# Mutational analysis of a nanobody against a Spo0A C-terminal domain protein

Target sequence: MSYECDYDTRIESIVANQLISIGVPPHLKGFIYLRDAIILMAHNHELFANATTRLYHVIAHHYAINASMVERSMRNAIRITFERSPSPVKAELFSTLLDPGRDRPTNAMFIATVAQQARYGL

Starting nanobody sequence: QVQLVESGGGSVQAGGSLRLSCAASGYTRPLYLIGWFRQAPGKEREGVAALKKLYGRYYYADSVKGRFTVSLDNAKNTVYLQMNSLKPEDTALYYCAATLEYSLGPLRPGSYEYWGQGTQVTVSA

Modelled complex:
């Protein structure tokens, strides 16, 4: 097994584990789309940084659905996640990033935060 | 039902090249992972190369890195394995494999749901 295979596997495992630890329900379509978006950004940071719309289109073409469905599914998964009881991981990753009075991150903020952690091991 | 058909196997002298093809059909959802495996007599099946299509990521066993290349022809739904600088140790039955399901281990046989029948590659000294 090559070094790059081990590296990619570690990043993807971190992403999957972080989504579960944050509390994203794994049965939601948004879980799948968030996972893919985060992995895409972690592997191709320069291409996808500040380009969340590009993530929607890449994922939408893969699943043969429209980009608005990808966006809404992600947003719904995040909403459900942040309406649930706090988790230590959720608080650690997002409590200092949210403006006062906000109850959840945007899709872009969520994806970027988890991708950065997966790349750098926070 | 996903069907995988390999072709392009044969005999070649050491230092030679072969190109294997894997034609995939019968899937109703996007393939997640497409890979090449090989099994020599008396040995366990081992991962050779793989592609995670959505992410555009390619994976190679250390033993073939720099000599083998995976490529994809989306128009033909065909994955290729270009094998250069072949060695006698590369002699094996080569399998194409695929799965629709997310998996972390692209070179692990257990990650794959569907398998072809195999194509023989023989490299003589």
């Amino acid at each position: 097994m090559s070094y790059e295979c081990d590296y990619d596997t570690r990043i993807e495992s971190i992403v999957a584990n972080q989504l579960i630890s944050i509390g994203v329900p794994p049965h939601l379509k948004g879980f799948i789309y968030l996972r893919d978006a985060i992995i895409l950004m972690a592997h191709n940071h320069e291409l996808f940084a500040n380009a969340t719309t590009r993530l929607y289109h890449v994922i939408a073409h893969h699943y043969a659905i429209n980009a608005s469905m990808v966006e809404r599914s992600m947003r719904n998964a995040i909403r459900i996640t942040f309406e649930r009881s706090p988790s230590p991981v959720k608080a650690e990753l997002f409590s200092t990033l949210l403006d006062p009075g906000r109850d959840r991150p945007t899709n872009a903020m969520f994806i970027a935060t988890v991708a950065q952690q997966a790349r750098y091991g926070l | 039902q996903v069907q995988l058909v390999e072709s392009g196997g044969g005999s070649v002298q050491a230092g030679g090249s072969l190109r294997l093809s894997c034609a995939a059909s019968g899937y109703t959802r996007p393939l997640y992972l497409i890979g090449w495996f090989r099994q020599a007599p008396g040995k366990e099946r081992e991962g050779v190369a793989a592609l995670k299509k959505l992410y555009g990521r390619y994976y190679y066993a250390d033993s073939v890195k720099g000599r083998f290349t995976v490529s994809l022809d989306n128009a033909k739904n065909t994955v290729y394995l270009q094998m250069n600088s072949l060695k006698p140790e590369d002699t094996a039955l080569y399998y194409c494999a695929a799965t629709l399901e997310y998996s972390l281990g692209p070179l692990r046989p257990g990650s794959y749901e569907y398998w072809g029948q195999g194509t023989q590659v023989t490299v003589s000294a």

The target was a sporulation initiation factor Spo0A C-terminal domain-containing protein from Eubacteriales. All structures and binding changes came from computational prediction, and none was measured experimentally. Residues were numbered sequentially along each chain, without an antibody numbering scheme.

The site combined an acidic region around target Asp8 and Glu12 with a helical surface carrying Arg35, Asp36, Ile39, Leu40, His43 and His62. In the starting model, the nanobody's CDR2 spanned both, with Lys52 forming a salt bridge to target Glu12. CDR3 lay along the target's N-terminal segment and reached Arg35, while CDR1 touched target His62. Each design was made from, and compared with, the best design up to that point, termed the parent.

## CDR2 and the helical surface

Design 1, Y55N, was predicted to weaken binding sharply. Binder Tyr55 had hydrogen-bonded to target Asp36 and rested against Asp36, Ile39 and Leu40, whereas the mutant could not be placed reliably. Asparagine can form hydrogen bonds, but it probably lacked the reach and broad ring surface needed to cover this partly nonpolar patch.

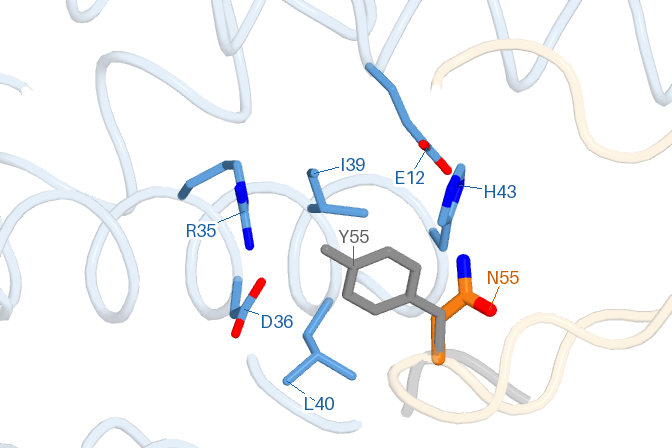
Y55N overlaid on the parent's pose, with the old side chain in gray, the new one in orange and target residues, including Asp36, Ile39 and Leu40, in blue. Only one of the repeated predictions is pictured each time, with dashes for its possible hydrogen bonds; only those that persist from model to model count as bonds in the text.

Design 2, L54P, was a much poorer predicted binder. Binder Leu54 had lain against target Asp36 and His62, and no dependable pose emerged with proline. Proline offers less reach and restricts the backbone, so it may have both removed packing and distorted CDR2.

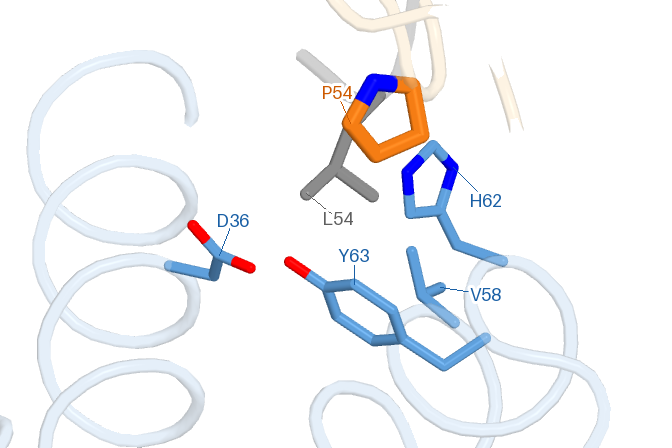
L54P overlaid on the parent's pose, near target Asp36, Val58, His62 and Tyr63.

Design 3, P30E/R57K/Y102L, was expected to reduce affinity. In the parent, Pro30 touched target His62, Arg57 paired with target Asp8 and contacted His43, and Tyr102 hydrogen-bonded to target Glu12 while leaning on Arg35. Leucine could not supply that hydrogen bond, but the mutant's placement was uncertain and the loss could not be assigned to one mutation.

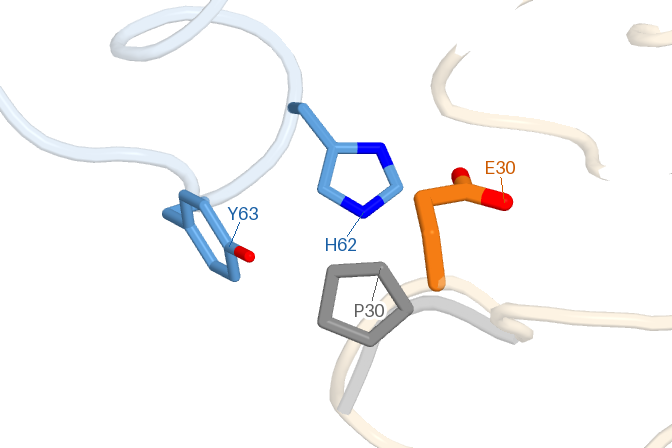
P30E overlaid on the parent's pose, beside target His62 and Tyr63.

Design 4, R57H, was predicted to bind far more weakly. No reliable complex was obtained. Histidine is shorter than arginine and mostly neutral, so it presumably gave up the salt bridge to target Asp8 without providing useful packing near target His43 in return.

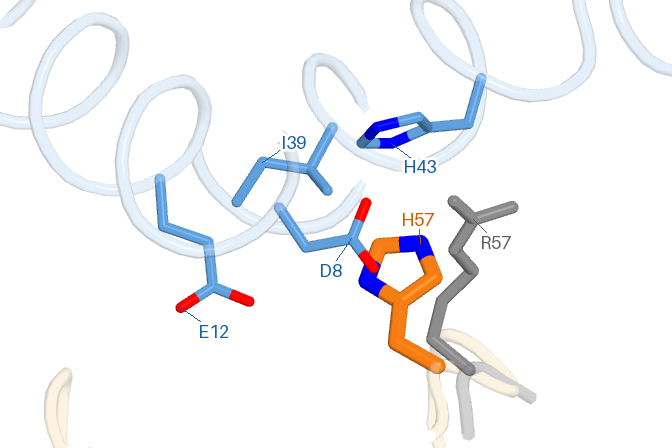
R57H with target Asp8, Glu12, Ile39 and His43.

## Around target Glu12 and Arg35

Design 5, Y102Q, was predicted to strengthen binding and became the parent. Binder Gln102 kept the hydrogen bond to target Glu12 but lost the contact with Arg35. Binder Tyr32 gained a hydrogen bond to the same glutamate, from which binder Leu104 withdrew, and binder Pro30 and Leu107 reached target Tyr63 and Cys5, respectively. Replacing tyrosine may have let the surrounding loops settle more favorably.

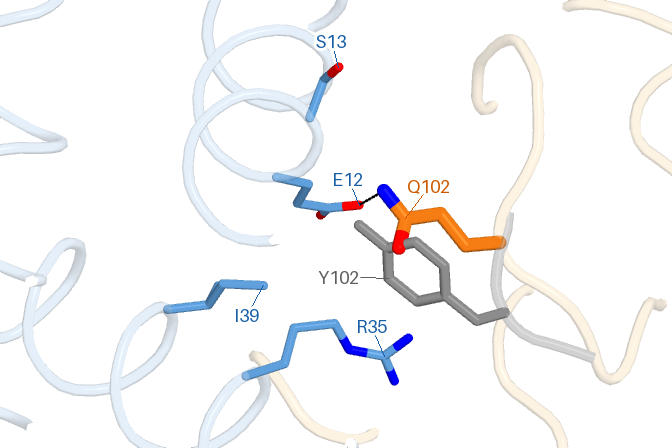
Y102Q with target Glu12, Ser13, Arg35 and Ile39.

Design 6, Y32H/R57L/Q102F, was expected to enhance affinity greatly, and all three mutations were carried forward. Binder positions 32 and 102 lost their hydrogen bonds to target Glu12. His32 made no persistent contact, while Phe102 settled against target Ala16, Arg35 and Ile39. Binder Leu57 gave up the salt bridge to target Asp8 and lay against Glu12 and His43.

The pose shifted, and binder Tyr59 moved its hydrogen bond from target Asp8 to Glu12, which also regained contact with binder Leu104. Added nonpolar packing around a still-paired glutamate plausibly explained the gain, although no mutation was tested alone.

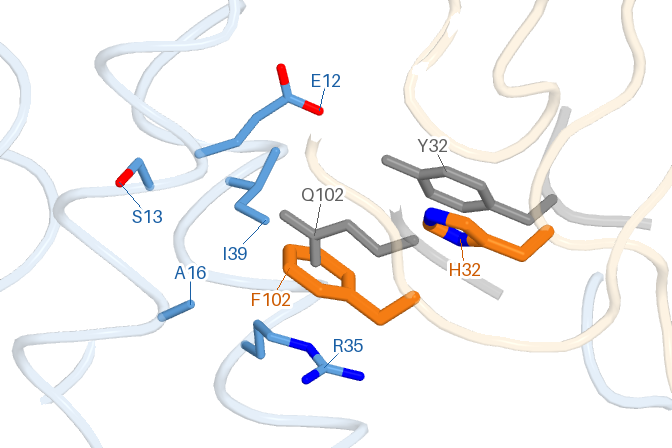
Q102F and Y32H with target Glu12, Ala16, Arg35 and Ile39.

## CDR2, CDR3 and the target's N-terminal segment

Design 7, L54A/L57I/P106D, was a far poorer predicted binder than its parent, design 6. It yielded no trustworthy pose. Alanine trimmed the side chain that had met target Asp36 and His62, isoleucine changed the branching beside target Glu12 and His43, and aspartate replaced a proline touching target Thr9. Lost packing or added negative charge near an acidic segment could have contributed.

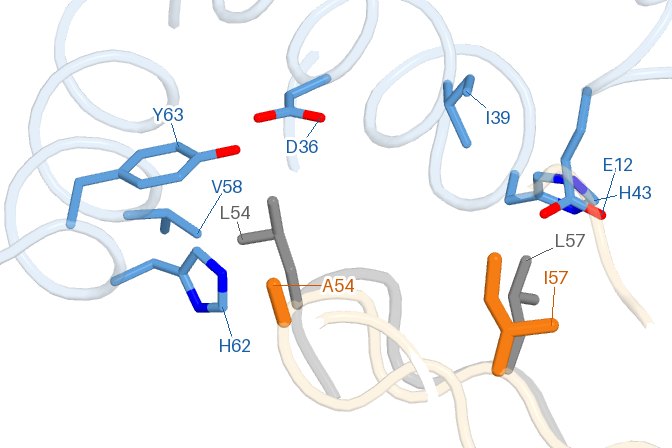
L57I and L54A overlaid on the parent's pose, with target Glu12, Asp36, His43 and His62.

In design 8, K52R/Y59L/F102S was predicted to weaken binding substantially. Binder Arg52 retained the salt bridge to target Glu12 and added hydrogen bonds to the backbone of Asp8 and Thr9. Binder Leu59, however, lost the hydrogen bond to target Glu12 and touched Asp8 instead of Thr9. Binder Ser102 exchanged the ring's packing for a hydrogen bond to target Arg35. In the altered pose, the new polar contacts apparently failed to compensate for the aromatic side chains.

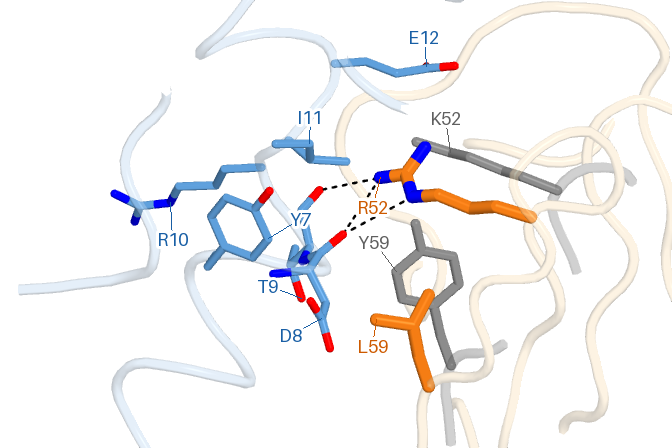
K52R and Y59L with target Asp8, Thr9, Ile11 and Glu12.

Design 9, K52R/L57F/R108E, was expected to have much lower affinity. Its position on the target was unresolved. Larger side chains at binder positions 52 and 57 may have crowded target Glu12, and binder Glu108 reversed the charge of an arginine that had paired with target Asp6.

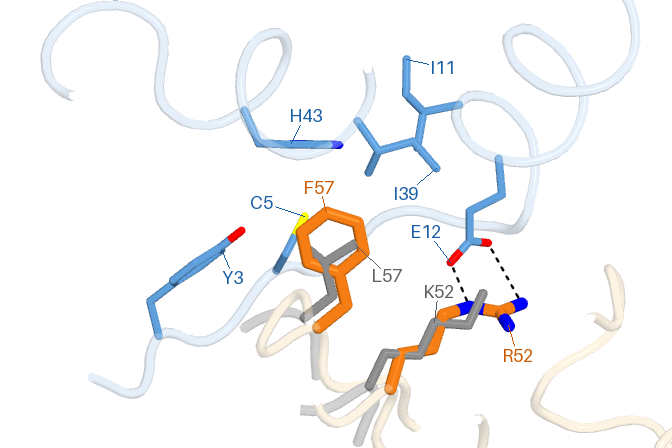
L57F and K52R with target Ile11, Glu12, Ile39 and His43.

With K52R/L104K/L107I, design 10 was predicted to bind much more weakly. Binder Leu104 had made a backbone hydrogen bond to target Thr9 and covered Glu12 and Ser13, whereas lysine only grazed Thr9. Binder Ile107 lost the contact with target Tyr7. Binder Arg52 kept its salt bridge, but the pose moved and binder Leu57 and Tyr59 disengaged from target Glu12. Conserving that charge pair thus seemed insufficient to hold the interface in place.

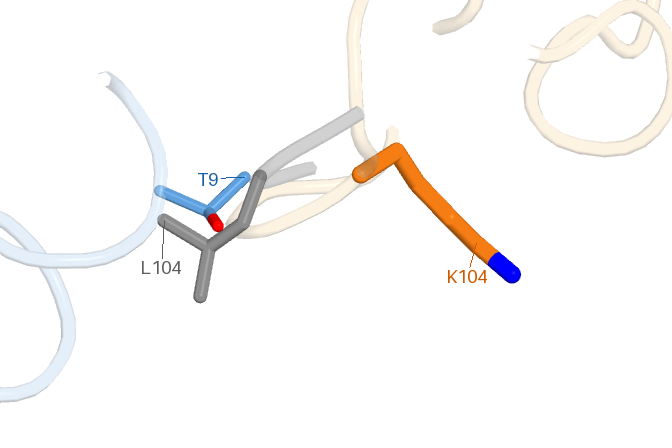
L104K near target Thr9, with the parent overlaid on the new pose.

## CDR1 and the interface periphery

Design 11, R29Q, was expected to reduce affinity markedly. Neither side chain at this CDR1 position contacted the target consistently, so direct contacts did not explain the result. The pose nevertheless changed: binder Leu57 lost its packing and Tyr59 its hydrogen bond at target Glu12, and binder Phe102 left target Ala16. Binder Lys52 gained hydrogen bonds to the backbone of target Asp8 and Thr9.

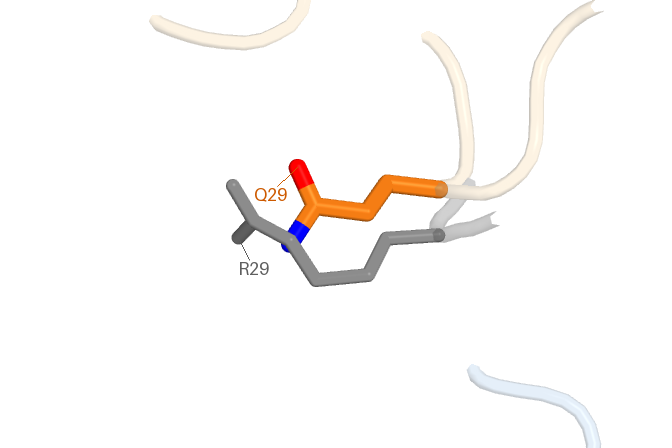
R29Q, with no target residue near enough to be drawn.

For design 12, T99I, the prediction was far weaker binding. This CDR3 position had no persistent target contact before or after mutation, yet binder Leu57, Tyr59 and Phe102 lost the same interactions as in design 11. An indirect effect on loop shape was possible, but the contacts did not establish a cause.

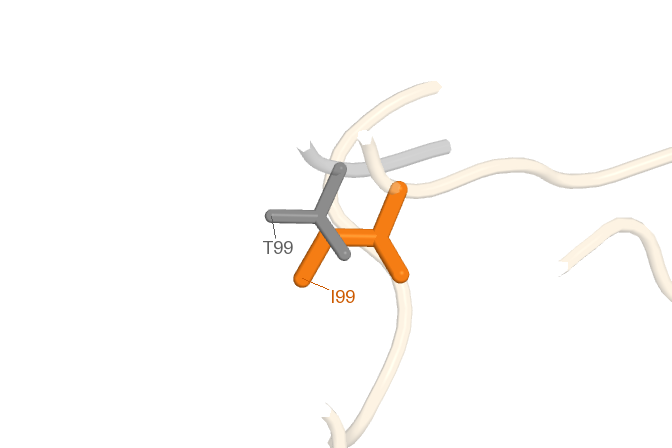
T99I, with no target residue within drawing distance.

Design 13, P30G/I34L/K53P, was predicted to bind more tightly and replaced design 6 as the parent. Binder Pro30 had rested on target His62 and Tyr63, whereas Gly30 formed a hydrogen bond with His62, backbone to backbone. As the pose adjusted, binder Arg29, Leu54 and Pro106 gained contacts with target Tyr63, Val58 and Tyr7, respectively. Binder positions 34 and 53 remained without consistent contacts. Glycine's flexibility may have allowed a closer approach while the other mutations shaped the loops, but their contributions were not separated.

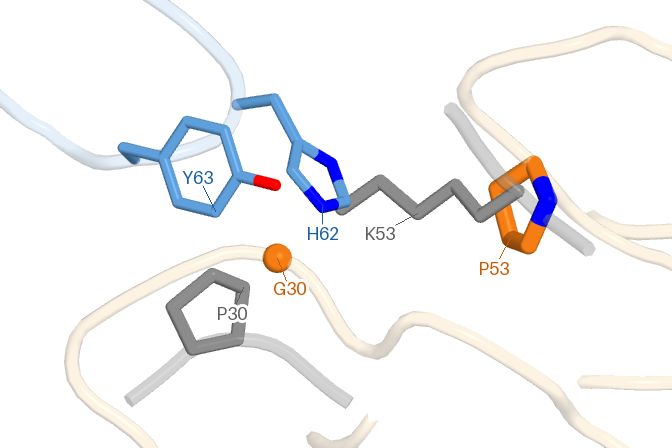
P30G and K53P with target His62 and Tyr63.

## CDR3 and neighboring contacts

Design 14, R29W/Y59T/F102R, was a much poorer predicted binder than design 13. Binder Trp29 touched target Ala64 instead of Tyr63. Binder Thr59 only brushed target Asp6 and Asp8, losing the contacts with Tyr7, Thr9 and Glu12. Binder Arg102 formed salt bridges to target Glu12 and Asp36 but also approached the positive Arg35. Repulsion and lost packing, including that of binder Leu104, may have outweighed the new charge pairs.

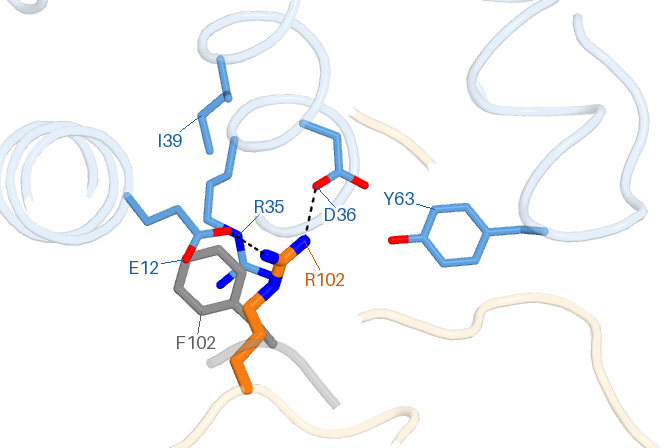
F102R with target Glu12, Arg35, Asp36 and Ile39.

In design 15, L31M/L57N/F102H was predicted to weaken binding considerably. Binder Met31, like leucine, only grazed target His62. Binder Asn57 met target Asp8 instead of Glu12 and His43, and binder His102 left target Arg35 and Ile39 to hydrogen-bond with Glu12, which lost its bond to binder Tyr59. The more polar side chains appeared to favor the acidic region at the expense of packing on the helical surface.

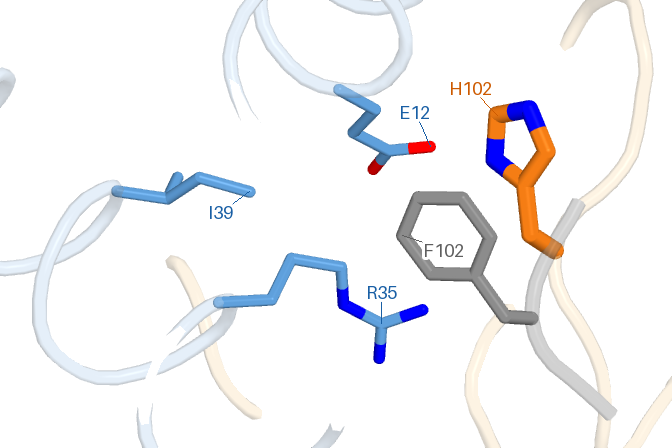
F102H with target Glu12, Arg35 and Ile39.

Design 16, L31H/Y55R/F102W, was expected to reduce affinity severely. No credible pose was found. Binder Leu31 had made only marginal contact, so likelier causes were the loss of the Tyr55 ring from target Asp36, Ile39 and Leu40, or tryptophan's extra bulk beside target Arg35.

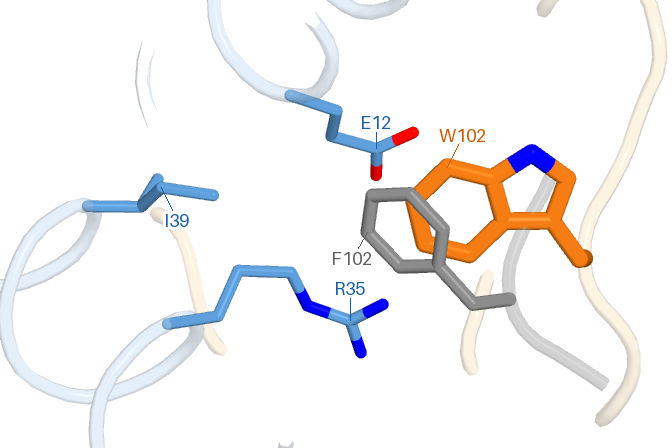
F102W with target Glu12, Arg35 and Ile39.

Design 17, L104M, was predicted to bind more weakly. Methionine still covered target Glu12 and Ser13, but the backbone hydrogen bond to target Thr9 disappeared. The pose shifted, binder Tyr59 and Pro106 both left target Tyr7, and Tyr59 also left target Thr9. Leucine's branched shape, beyond its hydrophobicity, probably helped position the loop.

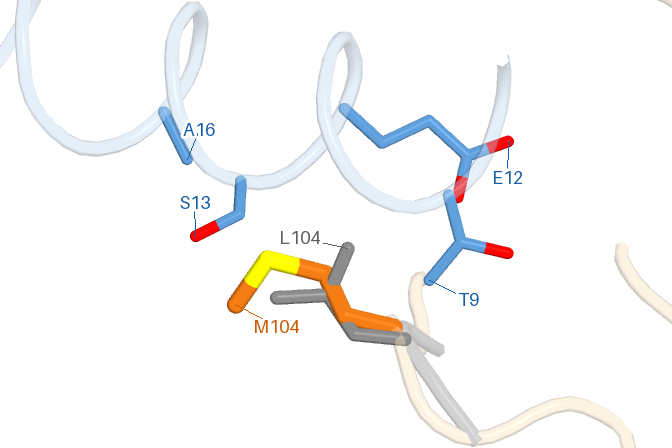
L104M with target Thr9, Glu12, Ser13 and Ala16.

Design 18, R29K/S103A/G105F, was a far poorer predicted binder. Binder Lys29 traded target Tyr63 for a hydrogen bond to His61 and contact with Ala64. Binder Ala103 lost a glancing contact with target Glu12, and binder Phe105 lay against target Tyr3 and Tyr7, where glycine had only skimmed Tyr7. These contacts did not account for so large a loss, although replacing glycine may have strained CDR3.

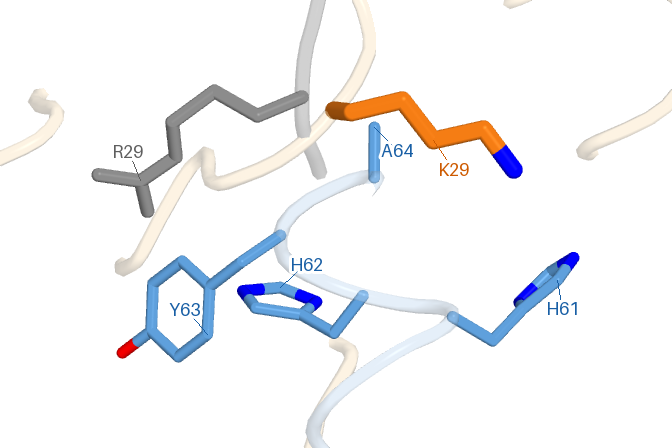
R29K with target His61, His62, Tyr63 and Ala64.

## The complete interface

Design 13 was the best overall. It carried P30G/Y32H/I34L/K53P/R57L/Y102F, had a confidently modelled interface and was predicted to bind far more tightly than the starting nanobody.

Final nanobody sequence: QVQLVESGGGSVQAGGSLRLSCAASGYTRGLHLLGWFRQAPGKEREGVAALKPLYGLYYYADSVKGRFTVSLDNAKNTVYLQMNSLKPEDTALYYCAATLEFSLGPLRPGSYEYWGQGTQVTVSA

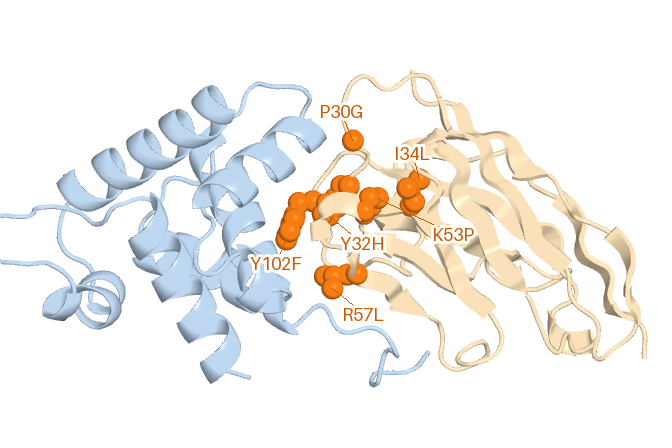
The final complex, with the target in pale blue, the binder in pale orange and side chains differing from the start as orange spheres.

The predictions favored a binder that surrounded target Glu12 with a salt bridge from Lys52, a hydrogen bond from Tyr59 and nonpolar packing from Leu57 and Leu104. On the helical surface, they favored binder Leu54 against target Val58 and His62, binder Tyr55 bridging target Asp36 and the Ile39–Leu40 patch, and binder Phe102 against target Arg35 and Ile39. At the edges, binder Arg29 and Gly30 met target Tyr63 and His62, while binder Pro106 and Leu107 covered target Tyr7. Single mutations supported retaining binder Arg29, Leu54, Tyr55, Thr99 and Leu104, whereas the other preferences rested on combined changes.

The predictions disfavored removing the rings at binder positions 55 and 59, replacing Leu57 or Phe102 with polar or bulkier residues, and adding acidic residues near the target's N-terminal segment. Every design containing K52R also fared poorly, and even positions without steady target contacts could be sensitive. Overall, the models favored close-fitting nonpolar and aromatic side chains around well-placed polar bonds over extra hydrogen bonds or salt bridges gained at the cost of that fit.